# Substitutions in a minibinder against a bacterial HNH endonuclease

Target, a bacterial HNH endonuclease: MTKKVKNDVTAGSFCVPPYHSDGKYNSTLEERIKRTPKENAIRGMWTGNRGESWYIPTNKSIIDILHIFELEGILYKAGIPDFSVCAKVTVSIENMNEIRRENFRKCDIKCAEIWSREKYEGKSRWTPSDVKQWRKENGYTWHERNDMVICDLVPTKINRFFGHLGGVSECKKYRMI

Starting minibinder: MSSLEKLKEALRALARVASSSNADGDDSDEVEVELFNGEESIGTFYFSGWTKERVERLVKFLVKRLGVEIDEIRVRRRR

The two are predicted to dock like this:
């Protein structure tokens, strides 16, 4: 836990991390690497060490999506993918937890404020419900980052294809301390 | 490790995996890539099992993302 939080259990300062954590995240490097994509001709290839380089897919539909963002792969560091390069919106939420529905509601609220201000798609009044509907219609989802604060609105297919251990998993491990 | 060294390592890794697999199907030939900074040849790399188009896109992507000073990329199909 690297950020100031409310004085509840999420503060983490009096909770000893799991003794097998790597000291920055509640997960271990080994756990994160295990969730990253395997190297093979059907799925893709690493440009370097697994979980510490670009993962270059061979799947055509995934490649086509990446090309929309002028990408050929996704960069991993310490077993964590950088999906910010595919993000339509990035938001910070308070009190991220293991319940995705609650996290998504908080994200949709923040996104609605942003899109209303920007008049996204010519619309000046976005509600959180409008954002949720937009995500479903356009194949986007919220990716909870491992810092348990930041979320990226990214293509669902990208989030699913590039295997990872994300912020919800970090929240679960934090509660097990 | 420098950005150039990272680029070379990435290209070697991809070349080895591509030659051991049929990543882009049967229409792939050996593809030669030579990289230049001015008149200096930075290196030459060989890819089997990939299309010229896929190799060119991937090399350009990695050069850009690693920030390596390459001002010419020559891609040749050897067949």
């Amino acid at each position: 836990m690297t950020k100031k939080v409310k004085n509840d259990v999420t503060a983490g300062s009096f909770c000893v991390p799991p003794y097998h954590s790597d000291g920055k995240y509640n997960s271990t490097l080994e756990e994160r690497i295990k969730r990253t994509p395997k190297e093979n001709a059907i799925r893709g290839m690493w440009t370097g060490n697994r979980g510490e380089s670009w993962y270059i897919p061979t799947n055509k539909s995934i490649i086509d999506i990446l090309h929309i963002f002028e990408l050929e792969g996704i960069l991993y560091k310490a077993g964590i993918p950088d999906f910010s390069v595919c993000a339509k919106v990035t938001v910070s939420i308070e009190n991220m937890n293991e319940i995705r529905r609650e996290n998504f509601r908080k994200c949709d609220i923040k996104c609605a404020e942003i899109w209303s201000r920007e008049k996204y798609e010519g619309k000046s009044r976005w509600t959180p419900s409008d954002v949720k509907q937009w995500r479903k219609e356009n194949g986007y989802t919220w990716h909870e980052r491992n810092d348990m604060v930041i979320c990226d609105l990214v293509p669902t297919k990208i989030n699913r294809f590039f295997g990872h251990l994300g912020g919800v998993s970090e929240c679960k491990k934090y509660r097990m301390i | 490790m420098s950005s150039l060294e990272k680029l070379k390592e990435a290209l070697r890794a991809l070349a080895r995996v591509a030659s051991s697999s049929n990543a882009d199907g049967d229409d792939s030939d050996e593809v030669e890539v030579e990289l230049f900074n001015g008149e200096e040849s930075i290196g030459t790399f060989y890819f089997s099992g990939w299309t010229k188009e896929r190799v060119e896109r991937l090399v350009k992507f990695l050069v850009k993302r690693l920030g390596v000073e390459i001002d010419e990329i020559r891609v040749r199909r050897r067949r």

All structures and binding outcomes below came from computation, and none was measured.

## 1. Leu58Phe

Leu58Phe, in the binder's second helix, was predicted to be strongly affinity-reducing. Leu58 had rested against target Ile56 and Glu72, whereas the phenylalanine variant could not be placed on the target with confidence. The rigid ring may have been too bulky for this site. The starting design remained the incumbent.

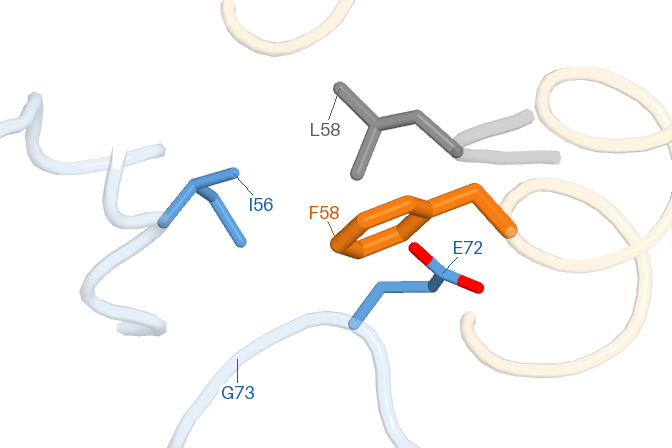
Leu58Phe near target Ile56, Glu72 and Gly73, with the old side chain in gray, the new one in orange and target residues in blue. Each close-up shows one of several predicted models, with close polar atoms joined by dashes; only those that persist from model to model count as bonds in the text.

## 2. Leu66Thr

The Leu66Thr variant appeared, in the model, to bind far less strongly than the incumbent. Neither residue at this second-helix position touched the target consistently. Elsewhere, binder Arg54 lost its salt bridge to target Glu72 and its hydrogen bond to the Pro57 backbone, while binder Arg57 gained packing against Glu72. Threonine favors helices less than leucine does, so the cost may have arisen within the binder's own fold.

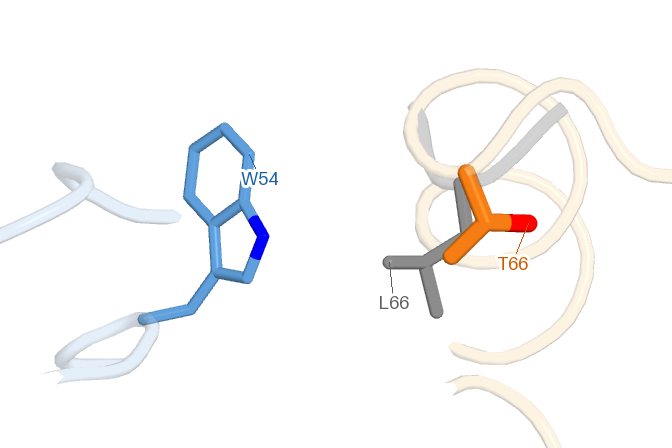
Leu66Thr, shown with target Trp54.

## 3. Ala13Arg

Predicted affinity after Ala13Arg, in the first helix, stood above that of the incumbent. Alanine had contacted only target Thr47. Arginine lay against Thr47 and Gly48, hydrogen-bonded to the backbone of Trp46 and Gly48, and formed a salt bridge with Glu39. These additions apparently outweighed the loss of contacts from binder Leu14 to target Thr47 and from binder Arg65 to the target Glu70 backbone. This variant became the incumbent.

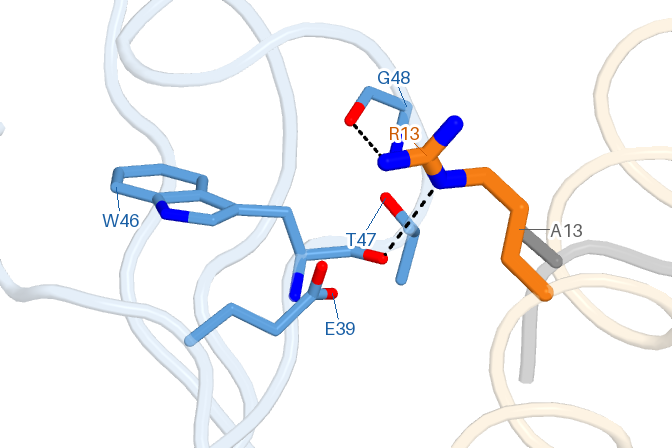
Ala13Arg, shown with target Glu39, Trp46, Thr47 and Gly48.

## 4. Arg13Ala, Val17Phe and Tyr46Asp

With Arg13Ala, Val17Phe and Tyr46Asp in place, the binder was expected to bind better than the incumbent. Alanine at 13 gave up the arginine's polar contacts and only grazed the target. One helical turn along, Val17 had touched target Met45 alone, whereas Phe17 spread across Asn40, Ala41, Gly44, Met45 and Thr58. Position 46, in the binder's second strand, had no persistent contact before or after. The second helix also traded contacts, with binder Arg54 losing its hold on target Ile63 and Glu72, and binder Arg65 regaining its hydrogen bond.

The ring's broad coverage was the likeliest source of the gain, although no substitution was isolated here. All three were carried forward.

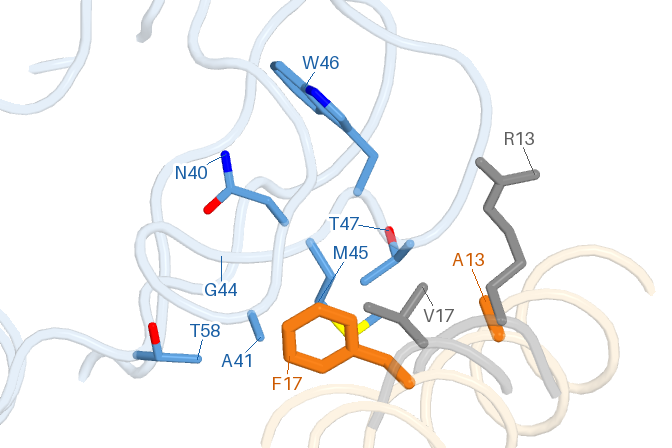
Val17Phe and Arg13Ala, shown with target Asn40, Ala41, Gly44, Met45, Trp46, Thr47 and Thr58.

## 5. Leu14Phe

Compared with the incumbent, Leu14Phe produced much looser predicted binding. In the first helix, Leu14 had packed against target Met45, and phenylalanine also reached Trp46, Thr47 and Ile56. However, binder Phe17 lost target Thr58, and binder Arg57 and Leu58 lost their packing on Glu72, with Leu58 meeting Ile56 instead. The larger ring may have unsettled the fit of both helices.

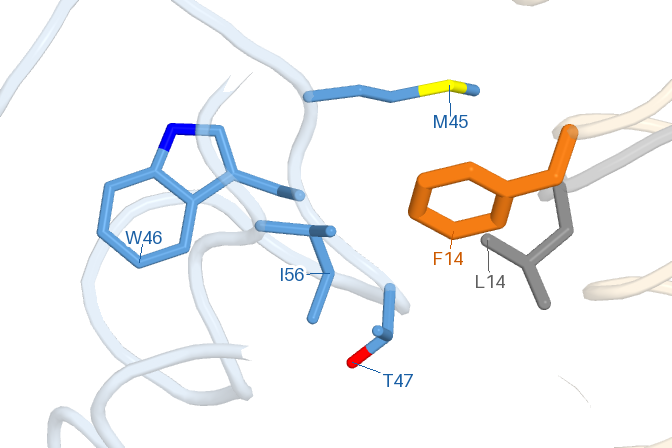
Leu14Phe, shown with target Met45, Trp46, Thr47 and Ile56.

## 6. Glu9Arg

Glu9Arg, also in the first helix, was predicted to be affinity-neutral. Glutamate had only brushed target Thr47, while arginine contacted Gly48 and hydrogen-bonded to Asn49. Such peripheral bonds compete with water, which might explain why they brought no clear benefit. Glu9 was retained.

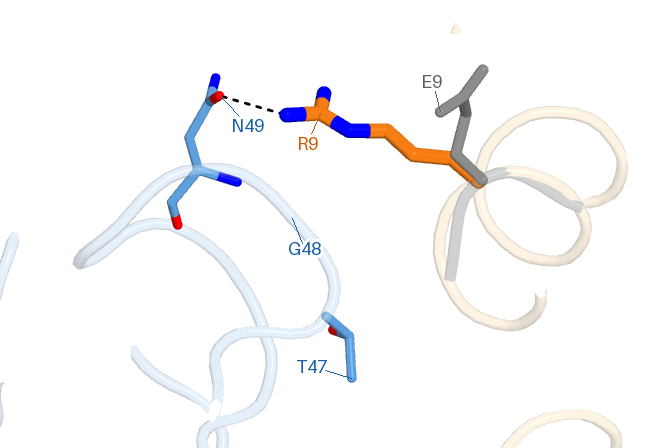
Glu9Arg, shown with target Thr47, Gly48 and Asn49.

## 7. Ala10Tyr, Leu14Trp and Arg65Phe

The variant combining Ala10Tyr, Leu14Trp and Arg65Phe was modelled as binding far less strongly than the incumbent. In the first helix, Ala10 had lightly touched target Thr47 and Leu14 had rested on Met45. In the second, Arg65 had lain against target Trp54 and hydrogen-bonded to the Glu70 backbone. No reliable bound arrangement emerged for the variant. Crowding was plausible, particularly at position 14, and phenylalanine could not supply arginine's hydrogen bond, but the three effects could not be separated.

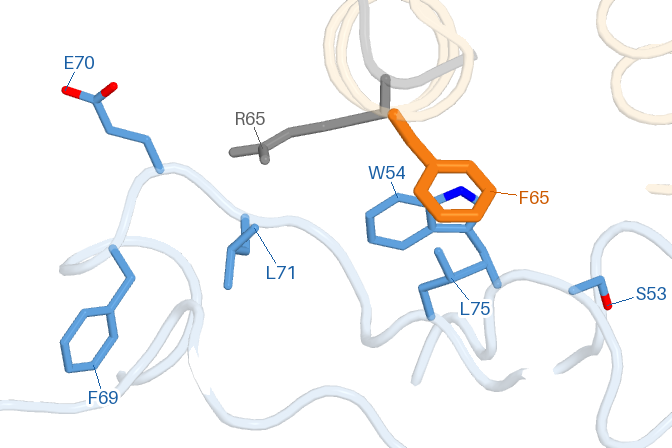
Arg65Phe, with the variant overlaid on the earlier design's pose, near target Ser53, Trp54, Phe69, Glu70, Leu71 and Leu75.

## 8. Leu14Lys

Computed affinity after Leu14Lys fell far below that of the incumbent. Lysine kept only marginal contact with target Met45, and the binder shifted. Binder Phe17 lost target Gly44 and Thr58, and binder Ser21 lost Ala41. Together with the aromatic variants, this suggested that position 14 required a nonpolar side chain of about leucine's size.

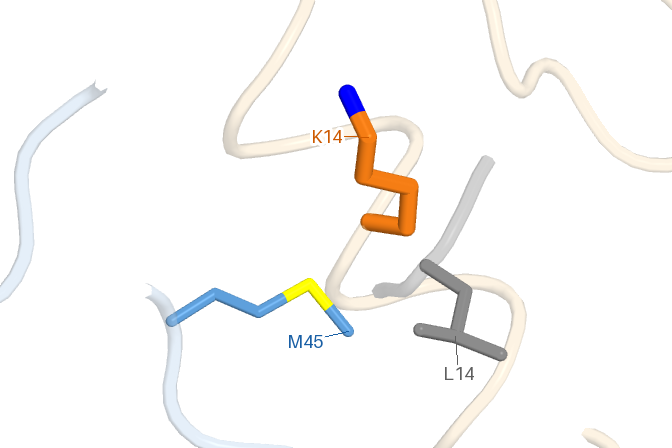
Leu14Lys, shown with target Met45.

## 9. Ala13Arg in the Phe17 background

With Ala13Arg reintroduced, the binder was expected to bind better than the incumbent. Alanine had skimmed target Met45, Trp46 and Thr47, whereas arginine packed on Thr47 and Gly48 and hydrogen-bonded to the Gly48 backbone. The earlier Glu39 salt bridge was absent, so contact with this loop appeared sufficient for a gain. The result also implied that variant 4 had improved despite losing the arginine. This variant became the incumbent.

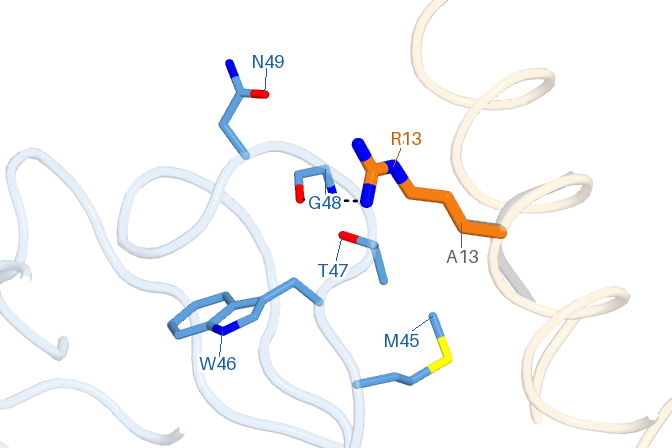
Ala13Arg, shown with target Met45, Trp46, Thr47, Gly48 and Asn49.

## 10. Arg16Glu

Relative to the incumbent, Arg16Glu produced roughly equivalent predicted binding. Neither side chain at this first-helix position engaged the target steadily, consistent with the tolerated charge reversal. Binder Arg13 lost its hydrogen bond to target Gly48 without evident cost, suggesting that this bond alone did not account for its benefit. Arg16 was retained.

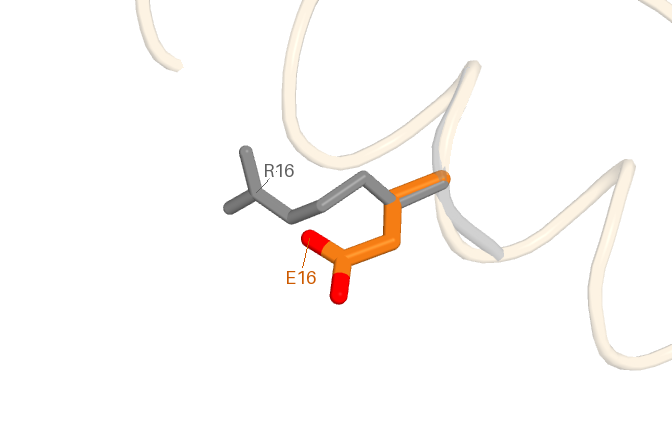
Arg16Glu, with no target residue close enough to be drawn.

## 11. Arg54Ala, Phe61Trp and Arg65His

The second-helix combination of Arg54Ala, Phe61Trp and Arg65His was predicted to be strongly affinity-reducing. Ala54 gave up a faint contact with target Ile63. Trp61 kept phenylalanine's contacts with target Trp54, Leu71 and Glu72, and added Ile56, Gly73 and a hydrogen bond to the Glu70 backbone. His65 stayed against Trp54 but lost arginine's bond to that same backbone.

Elsewhere, binder Arg13 and Leu14 gained target Glu39 and Ile56, respectively, while binder Phe17 and Leu62 lost Gly44 and Thr47. These mixed changes did not explain so large a decline or single out one substitution.

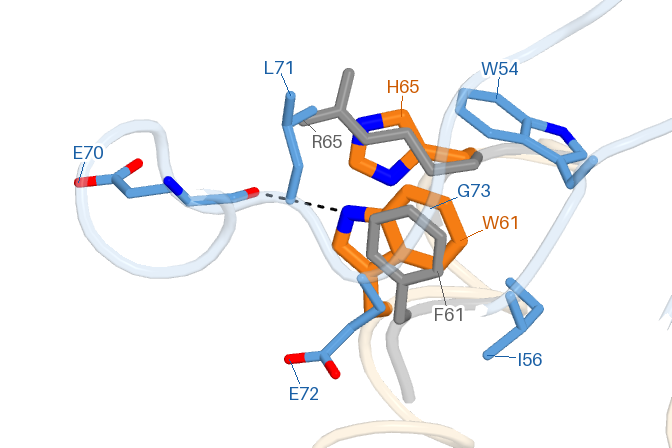
Phe61Trp and Arg65His, shown with target Trp54, Ile56, Glu70, Leu71, Glu72 and Gly73.

## 12. Arg57Asn

The Arg57Asn variant appeared, in the model, to bind less strongly than the incumbent. From the second helix, Arg57 had packed against target His67 and Glu72 and formed a salt bridge with the latter. The shorter, uncharged asparagine scarcely reached either. Although binder Leu58 gained contact with target Ile56, this apparently did not compensate for the lost length and charge.

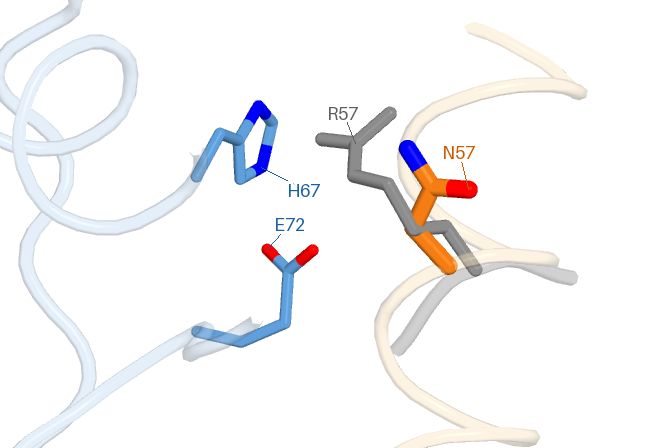
Arg57Asn, shown with target His67 and Glu72.

## 13. Glu9Asp, Phe61Asp and Leu62Val

Predicted affinity after Glu9Asp, Phe61Asp and Leu62Val lay far below that of the incumbent. The binder adopted a different pose, in which Asp9 lacked glutamate's light contact with target Thr47. Asp61 touched and hydrogen-bonded to target Trp54 but lost Leu71 and Glu72, while Val62 met Trp54 instead of Thr47. Replacing a ring with a carboxylate on a largely nonpolar patch beside acidic Glu72 was a plausible cause, though it was not tested alone.

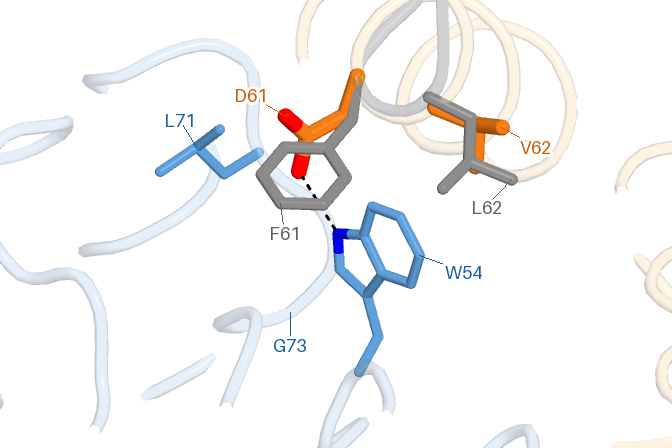
Phe61Asp and Leu62Val, with the old binder overlaid on the new pose, near target Trp54, Leu71 and Gly73.

## 14. Ser21Thr

With Ser21Thr in the first helix, the binder was expected to bind about as well as the incumbent. Both residues rested on target Ala41, and the added methyl group found no new partner. Ser21 was retained.

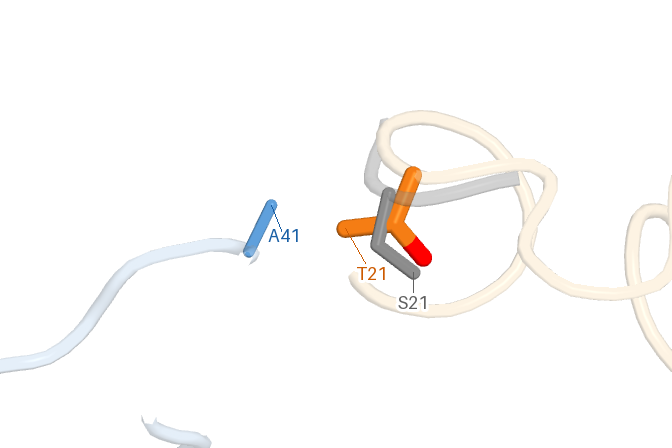
Ser21Thr, shown with target Ala41.

## 15. Ile70Leu

Ile70Leu produced predicted binding comparable to the incumbent's. This conservative exchange lay in a binder loop, where neither residue maintained contact with the target. Ile70 was retained.

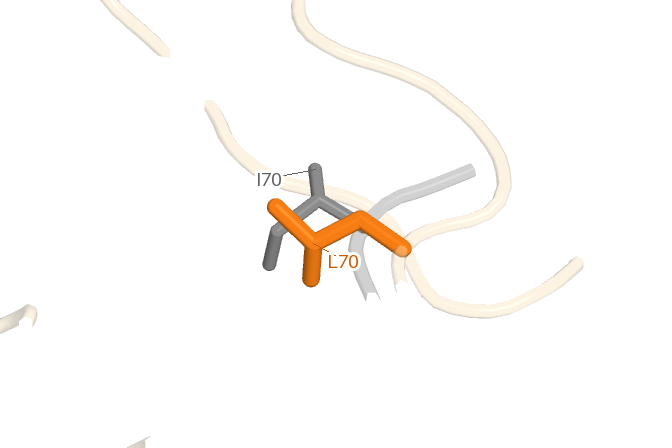
Ile70Leu, with no target residue close enough to be drawn.

## Final design and target preferences

Variant 9 was the best design overall, carrying Ala13Arg, Val17Phe and Tyr46Asp. Its interface was modelled with confidence, and its predicted binding was far better than the starting design's.

Final minibinder: MSSLEKLKEALRRLARFASSSNADGDDSDEVEVELFNGEESIGTFDFSGWTKERVERLVKFLVKRLGVEIDEIRVRRRR

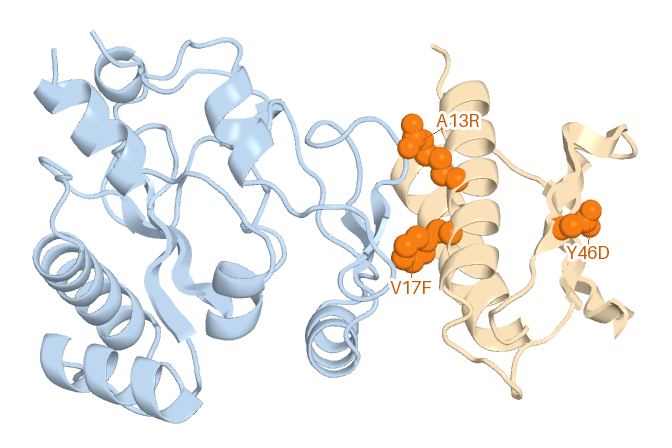
The final complex, with the target in pale blue, the binder in pale orange and side chains that differ from the start as orange spheres.

On the binder's first helix, the predictions favored arginine at 13 against the target's Thr47–Gly48 loop and leucine at 14 on target Met45. They probably also favored an aromatic ring at 17, covering target Asn40, Ala41, Gly44, Met45 and Thr58. Serine and threonine served equally at 21.

On the second helix, they favored a long, positive side chain at 57 for target Glu72, with leucine at 58 beside it. Binder Phe61 and Arg65 engaged target Trp54 and the Glu70–Glu72 loop, while binder Ala10 and Leu62 flanked target Thr47. These four were changed only in combinations, all predicted to bind far worse, so their individual requirements remained uncertain.

The predictions disfavored rings at binder positions 14 and 58, lysine at 14, asparagine at 57 and threonine at 66, even though that last position made no steady target contact. Additional contacts did not guarantee better predicted binding, particularly when they came at the expense of existing ones.